The target is acyl carrier protein from a Clostridiaceae bacterium.

Target sequence: MKMPNQAKESIAKIVSGALAAVTGQSEDQFNEHTDLIRDLDMDSLALYELVIELEEHYHLQITDEDIDRIKTMGDIISFIGRKLDPGAK

Starting antibody Fv, numbered sequentially along each chain: VH: EVQLVESGPGLVKPSETLSLTCTVSRFSISFQSWTWIRQPPGKGLEWIGGIDDLRDTTYSSWAKSRVTISVDTSKNQFSLKLSSVTAADTAVYYCARVIRRRERGLYVINLWGQGTLVTVSS VL: DIQMTQSPSSLSASVGDRVTITCQSIKSINDNTLGWYQQKPGKAPKLLIYEASSLRSGVPSRFSGSGSGTDFTLTISSLQPEDFATYYCAGYDSDSGVSTFGQGTKVEIK

Backbone model:
Amino acid sequence: MKMPNQAKESIAKIVSGALAAVTGQSEDQFNEHTDLIRDLDMDSLALYELVIELEEHYHLQITDEDIDRIKTMGDIISFIGRKLDPGAK
Amino acid sequence: EVQLVESGPGLVKPSETLSLTCTVSRFSISFQSWTWIRQPPGKGLEWIGGIDDLRDTTYSSWAKSRVTISVDTSKNQFSLKLSSVTAADTAVYYCARVIRRRERGLYVINLWGQGTLVTVSS
Amino acid sequence: DIQMTQSPSSLSASVGDRVTITCQSIKSINDNTLGWYQQKPGKAPKLLIYEASSLRSGVPSRFSGSGSGTDFTLTISSLQPEDFATYYCAGYDSDSGVSTFGQGTKVEIK
């Protein structure tokens, strides 16, 4: 399901900021295809730290099963988009 | 960007209660696990106890009779009270965040405050 | 509470040495819920290794952890000047919910 572009861009900004905070890397290097492990060298603990930041910002719960499905920045954006608008349209 | 800051009196008289507060920035204290650790001068780290995301408290065996850990969600703080202190309770006290994933068996103290020295002296 | 015994209590080593620190639990640590922490004077501890063998992101690859059950090891393959510090293991007992630190191992310049 496609999100509206404006909502997707807003989520992308927040996710990009959280990734930069956790990894110490520049946001300029991130895009939807950025692989969290291969491109950013995130370990499991860094991924859990990212999840904590996103849970707080969006007031969401992100399960371990959800985390296992996340591989790229785009996966995070899509996941959050679905959680914020699960049944509308 | 998350910061933990210990605050409280640096000097406590024997037999009184040591009272410390940890202020957590940016994150709700209610959804995570938190712990207190201390270190007497020149000695090793001592785990005191913790409070989890379900508000259950757990204490080391030495701490059970004298320690209370509590949460104030309105101030986004958790606190340590240690009663009936002696000189042996002189230590640097750290508050810390625990990343805990029960299904994964994960328990990691990943973020520490700077620590605050509490001296017990007449 | 589980008891965690580190060995040795202190050691002297030179830059480039291989350093091995052991941590032994009286009770088996379920799911290898054991961490290794580094502490320099006047600073809070810093996580190096979690789940017994997983390297924290940003920690140099010369650090490694191994072991399971009751016996755990931290290895520094080639000691660097910045590695002179005190090292602690910490085990978590899932039955009681209690965490316990070892007594620490001070690594000093020879």
């Amino acid at each position: 399901m496609k999100m509206p572009n404006q909502a997707k861009e807003s989520i992308a900004k927040i996710v990009s900021g959280a990734l930069a905070a956790v990894t110490g890397q520049s946001e300029d290097q991130f895009n939807e295809h950025t692989d969290l492990i291969r491109d950013l060298d995130m370990d499991s603990l860094a991924l859990y730290e990212l999840v904590i930041e996103l849970e707080e910002h969006y007031h969401l719960q992100i399960t371990d099963e959800d985390i296992d499905r996340i591989k790229t920045m785009g996966d995070i954006i899509s996941f959050i988009g679905r959680k914020l608008d699960p049944g509308a349209k | 960007e998350v910061q933990l800051v210990e605050s409280g009196p640096g000097l406590v008289k024997p037999s009184e209660t040591l009272s410390l507060t940890c202020t957590v920035s940016r994150f709700s204290i209610s959804f995570q696990s938190w712990t207190w650790i201390r270190q007497p001068p020149g000695k090793g780290l001592e785990w005191i106890g913790g409070i989890d995301d379900l508000r259950d408290t757990t204490y080391s065996s030495w701490a059970k009779s004298r320690v209370t850990i509590s949460v104030d969600t309105s101030k986004n703080q958790f606190s340590l009270k240690l009663s009936s202190v002696t000189a042996a309770d002189t230590a640097v006290y750290y508050c810390a965040r625990v990343i805990r994933r029960r299904e994964r068996g994960l328990y990691v103290i990943n973020l520490w405050g700077q620590g605050t020295l509490v001296t017990v002296s007449s | 509470d589980i008891q965690m015994t580190q060995s040795p209590s202190s050691l002297s080593a030179s830059v480039g040495d291989r350093v091995t620190i052991t941590c032994q639990s009286i009770k088996s640590i379920n799911d290898n819920t054991l961490g290794w922490y580094q502490q320099k004077p006047g600073k809070a501890p810093k996580l190096l290794i979690y789940e017994a063998s997983s390297l924290r992101s940003g920690v140099p690859s010369r650090f490694s952890g191994s072991g399971s059950g009751t016996d755990f090891t931290l290895t520094i393959s080639s000691l660097q000047p910045e590695d002179f510090a005190t090292y602690y293991c910490a085990g978590y007992d899932s039955d009681s919910g209690v965490s316990t630190f070892g007594q620490g191992t001070k690594v000093e310049i020879k």

All structures and outcomes here are computed, with each effect judged by comparing predicted interfaces rather than by measurement.

## Mutant 1

The edits are heavy R101S, light Y50R and light R56P. Heavy R101, in CDR-H3, packs against target Y48 and salt-bridges D64. Light Y50, a framework residue, hydrogen-bonds to target D43 and the S44 and L45 backbone. Light R56, in CDR-L2, touches target L45 and pairs with E49.

Predicted binding is far weaker, with no reliable pose. Removing an aromatic ring and salt bridges together may be too much.

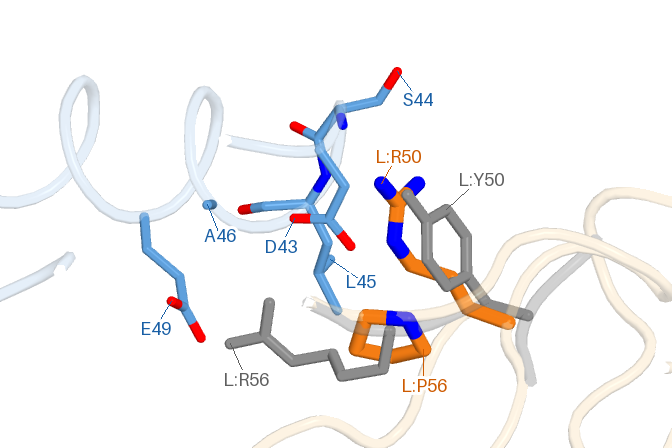
Light Y50R and R56P overlaid on the earlier pose near target D43, L45 and E49, with old side chains gray, new ones orange and target residues blue. These views use one predicted model apiece and draw its polar contacts as dashes; the text counts only contacts that most of the models share.

## Mutant 2

Next come heavy R104L, light Y50F and light L55G. Heavy R104 hydrogen-bonds to target Y48 and salt-bridges D64 and D68. Light Y50 covers target D43 and L45, while L55 only grazes D43.

Predicted binding weakens. Leucine and phenylalanine preserve the packing but lose the polar bonds, which probably matters on this acidic surface.

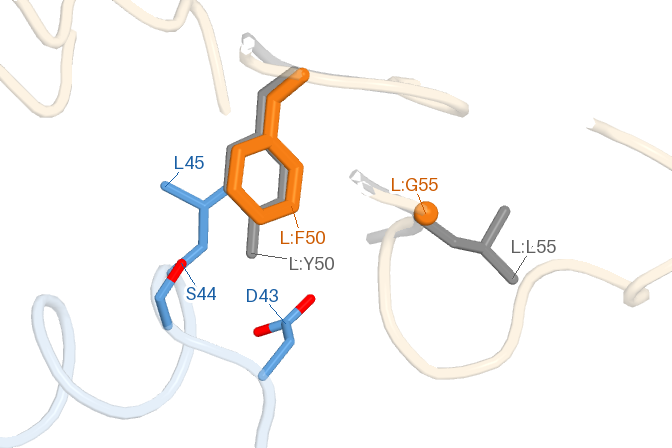
Light Y50F and L55G beside target D43, S44 and L45.

## Mutant 3

This mutant combines heavy F27N, E103W and R104K. F27, in CDR-H1, rests on target I52 and E53. E103 sits near the like-charged target D64, one of R104's partners.

The prediction is weaker binding. Heavy N27 hydrogen-bonds to target E56, W103 hardly reaches D64, and K104 only packs against Y48. Lysine keeps the charge but apparently cannot reproduce arginine's bonding geometry.

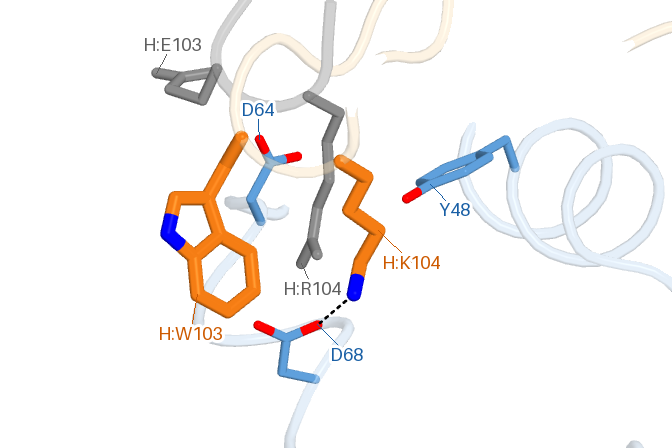
Heavy R104K and E103W near target Y48, D64 and D68.

## Mutant 4

Here the edits are heavy R26Q, F27L and R97N. R26 salt-bridges target E53, F27 lies against I52 and E53, and R97 brushes E49 and I52.

Predicted binding is essentially unchanged, so the working design stays. Heavy L27 still touches target E53, while Q26 and N97 contribute little contact. The lost salt bridge seems dispensable, or is offset by small shifts elsewhere.

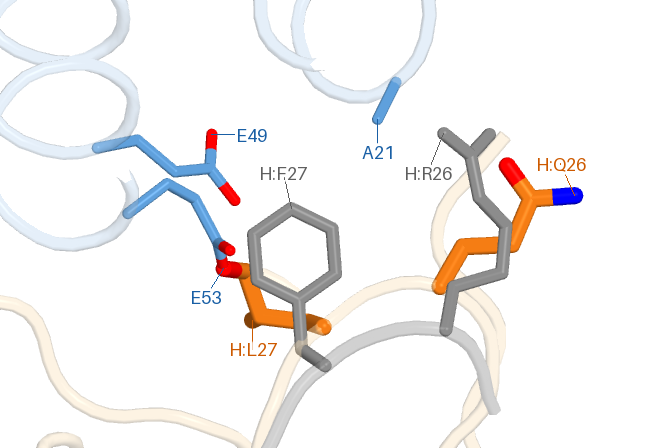
Heavy F27L and R26Q near target A21, E49 and E53, with the old binder overlaid on the new pose.

## Mutant 5

Heavy R97T, I99F and L106Y all fall in CDR-H3. R97 is marginal, I99 packs against target L45, Y48 and I52, and L106 meets Y48.

Binding is predicted to be weaker. The rings reach the same partners, T97 loses contact, and heavy V108 leaves target L45. Extra bulk may disturb the fit.

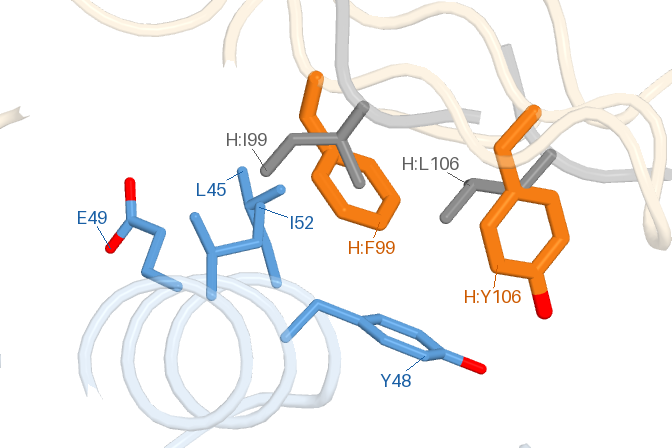
Heavy I99F and L106Y against target L45, Y48 and I52.

## Mutant 6

Heavy R100W and R101W replace adjacent arginines. R100 has no stable target contact, whereas R101 engages target Y48 and D64.

Predicted binding comes out weaker. Heavy W101 packs against target Y48, D64 and I67, and W100 finds no lasting partner. The added packing may not repay the loss of positive charge.

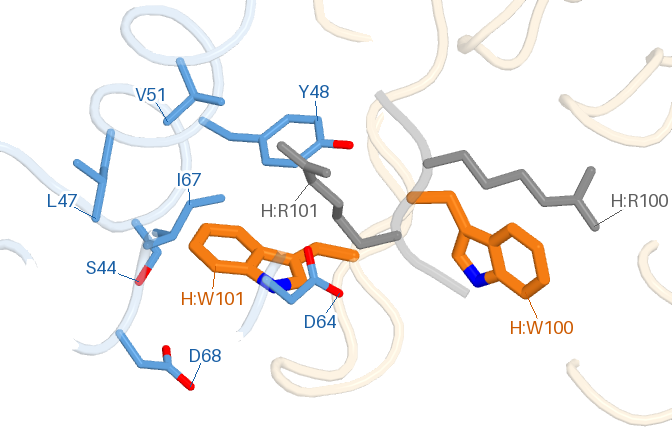
Heavy R101W and R100W near target Y48, D64 and I67.

## Mutant 7

The edits are heavy R97P and I99N. R97 skims target E49 and I52, and I99 sits on the hydrophobic L45, Y48 and I52.

Predicted binding is much weaker, and no dependable pose emerges. Proline could distort the loop's base, and asparagine is a poor match for a nonpolar patch.

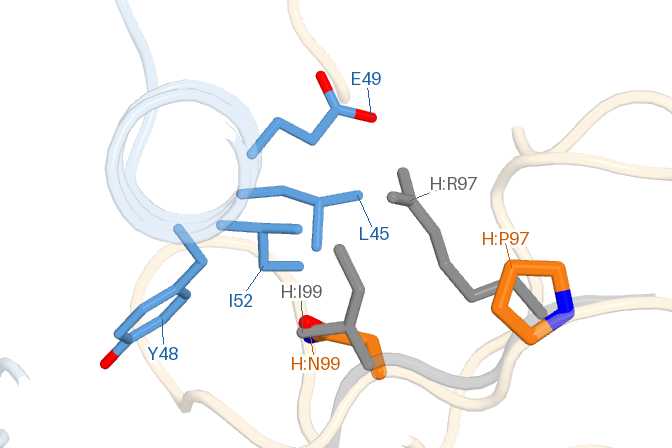
Heavy I99N and R97P overlaid on the earlier pose near target L45, Y48 and I52.

## Mutant 8

Heavy F27Y accompanies light Y50R. The phenylalanine contacts target I52 and E53, and the tyrosine spans target D43 to L45.

The result is far weaker predicted binding, without a trustworthy pose. Since F27Y only adds a hydroxyl, suspicion falls on light Y50R.

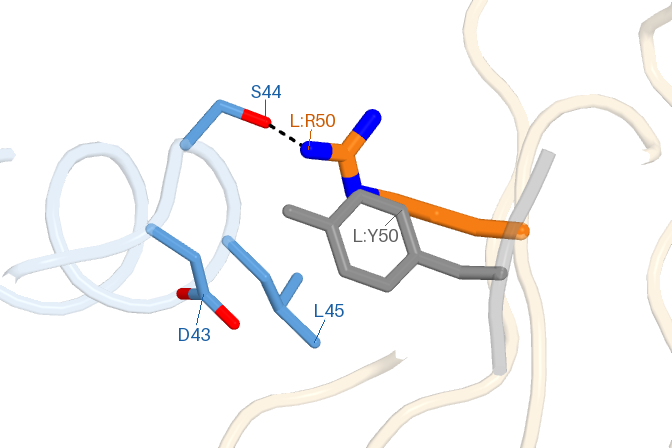
Light Y50R beside target D43, S44 and L45.

## Mutant 9

Light Y50R now comes with heavy E103Y. The old residues lie against target D43 to L45 and near target D64, respectively.

Again predicted binding is far weaker and the pose uncertain. Y50R is never tested alone, but the pattern suggests that covering target L45 matters more than offering D43 a positive charge.

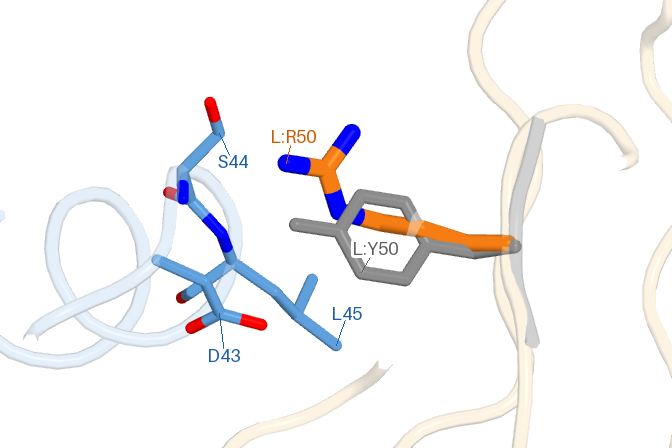
Light Y50R overlaid on the earlier pose at target D43, S44 and L45.

## Mutant 10

Heavy E103Y and R104L alter the acid near target D64 and the arginine bonded to target Y48, D64 and D68.

Weaker binding is predicted. Heavy Y103 makes no steady contact, L104 only packs, and R101 loses its salt bridge to target D64. Any relief of repulsion seems outweighed by the lost pairing.

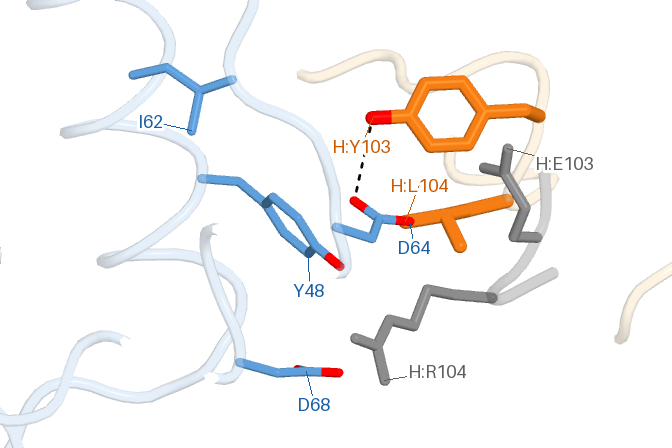
Heavy R104L and E103Y near target Y48, D64 and D68.

## Mutant 11

This one carries heavy F27L, heavy Q32E and light Y50V. Both heavy residues touch target I52, and light Y50 bonds along target D43 to L45.

Predicted binding is weaker. Heavy L27 and E32 still reach target I52, but R26 loses E53, and light V50 touches only L45. A smaller side chain at light 50 and an added acid near target glutamates are both plausible costs.

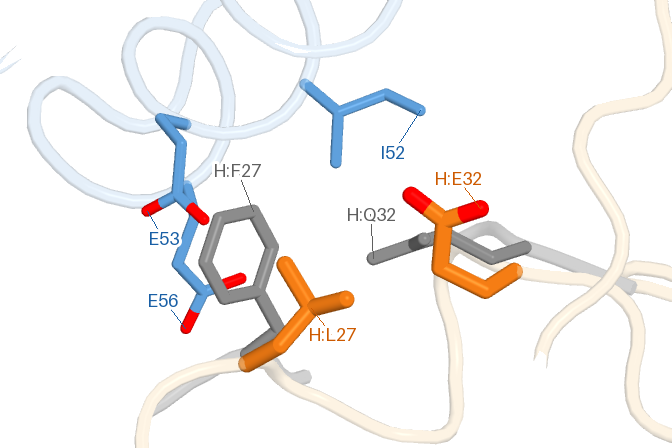
Heavy F27L and Q32E beside target I52, E53 and E56.

## Mutant 12

The edits are heavy F27K, heavy R97H and light R56F. F27 packs on target I52 and E53, R97 grazes E49 and I52, and light R56 contacts L45 and salt-bridges E49.

Predicted binding is far weaker, with no credible pose. Lost packing or lost charge pairing could be responsible.

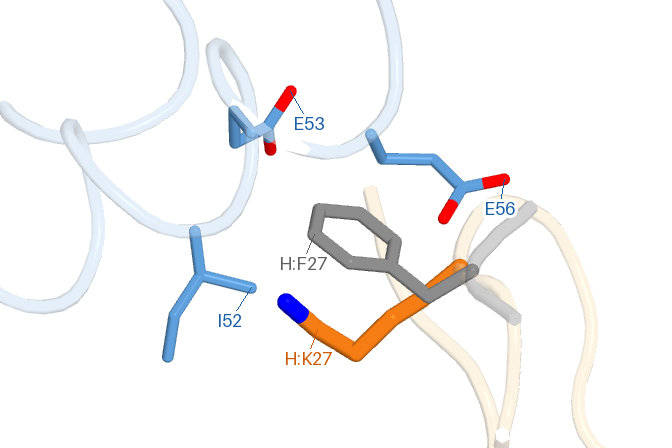
Heavy F27K overlaid on the earlier pose near target I52, E53 and E56.

## Mutant 13

Heavy N110L joins light Y50W. The asparagine hydrogen-bonds to target E49, and the tyrosine to target D43 and the neighboring backbone.

Predicted binding is stronger, and this becomes the working design. Heavy L110 packs against target L45, light W50 covers S44 and L45, and heavy R101 now pairs with target E55. Tryptophan's broad ring may compensate for lost hydrogen bonds where phenylalanine's cannot, though neither edit is isolated.

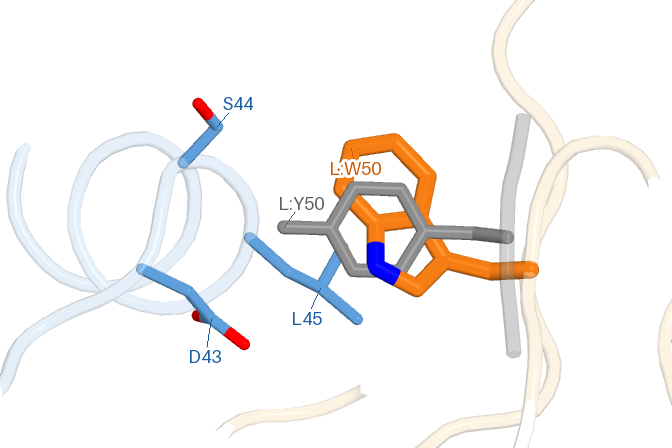
Light Y50W against target D43, S44 and L45.

## Mutant 14

Heavy R97K and R101N come with the reversion L110N. In the working design, R97 salt-bridges target E49, R101 engages Y48, E55 and the I62 backbone, and L110 touches L45.

The prediction is stronger binding, so all three carry forward. Heavy K97 pairs with target E49 and E53, N101 rests on I52, and N110 barely makes contact. Heavy R104 takes over target E55, which may make R101's charge unnecessary. The reversion also suggests light W50 drove the previous gain.

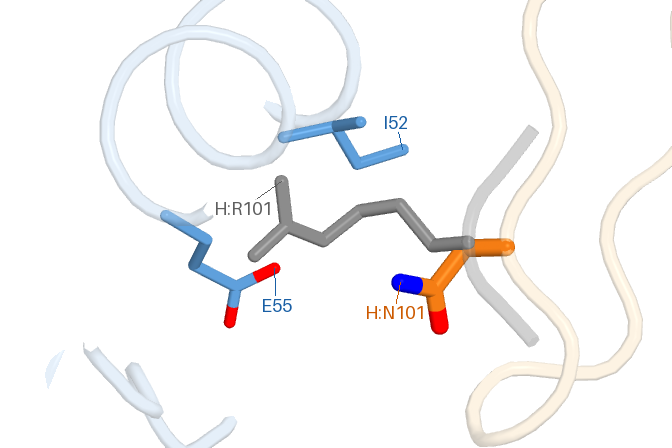
Heavy R101N near target I52 and E55, with the old binder overlaid on the new pose.

## Mutant 15

Heavy F31L, Q32N and S33T change CDR-H1. F31 packs against target E56, Q32 hydrogen-bonds to E53, and S33 has no persistent contact.

Predicted binding strengthens, and these edits stay. Each position keeps its role, while heavy Q3 gains a hydrogen bond to the target A21 backbone and R104 loses its D64 salt bridge. These contacts do not clearly explain the gain.

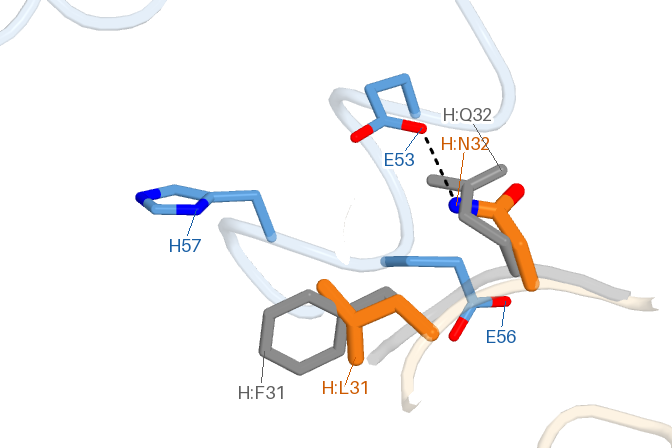
Heavy F31L and Q32N beside target E53, E56 and H57.

## What the predictions favor

Mutant 15 is the best overall, with far stronger predicted binding than the start. It carries heavy F31L, Q32N, S33T, R97K and R101N, plus light Y50W.

Final sequence: VH: EVQLVESGPGLVKPSETLSLTCTVSRFSISLNTWTWIRQPPGKGLEWIGGIDDLRDTTYSSWAKSRVTISVDTSKNQFSLKLSSVTAADTAVYYCAKVIRNRERGLYVINLWGQGTLVTVSS VL: DIQMTQSPSSLSASVGDRVTITCQSIKSINDNTLGWYQQKPGKAPKLLIWEASSLRSGVPSRFSGSGSGTDFTLTISSLQPEDFATYYCAGYDSDSGVSTFGQGTKVEIK

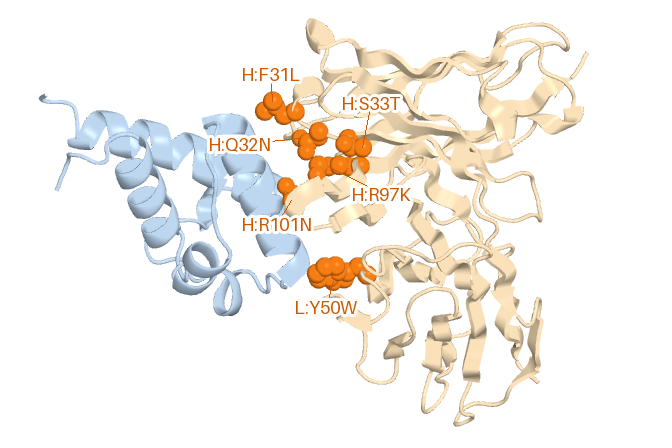
The final complex, with the target pale blue, the binder pale orange and changed side chains as orange spheres.

The predictions favor hydrophobic cover for target L45 and Y48: a large aromatic at light 50 and aliphatic side chains at heavy 99, 106 and 108. Heavy F27 adds packing around target A21 and V22.

The surrounding acids suit well-placed positive or polar partners: heavy K97 for target E49, heavy R104 for E55, heavy N32 for E53, and light R56 and S57 for D43 and D41.

Although the edits always come in groups, the patterns argue against arginine or a small residue at light 50, replacing heavy R104, proline at heavy 97 or light 56, and simply adding aromatic bulk to CDR-H3.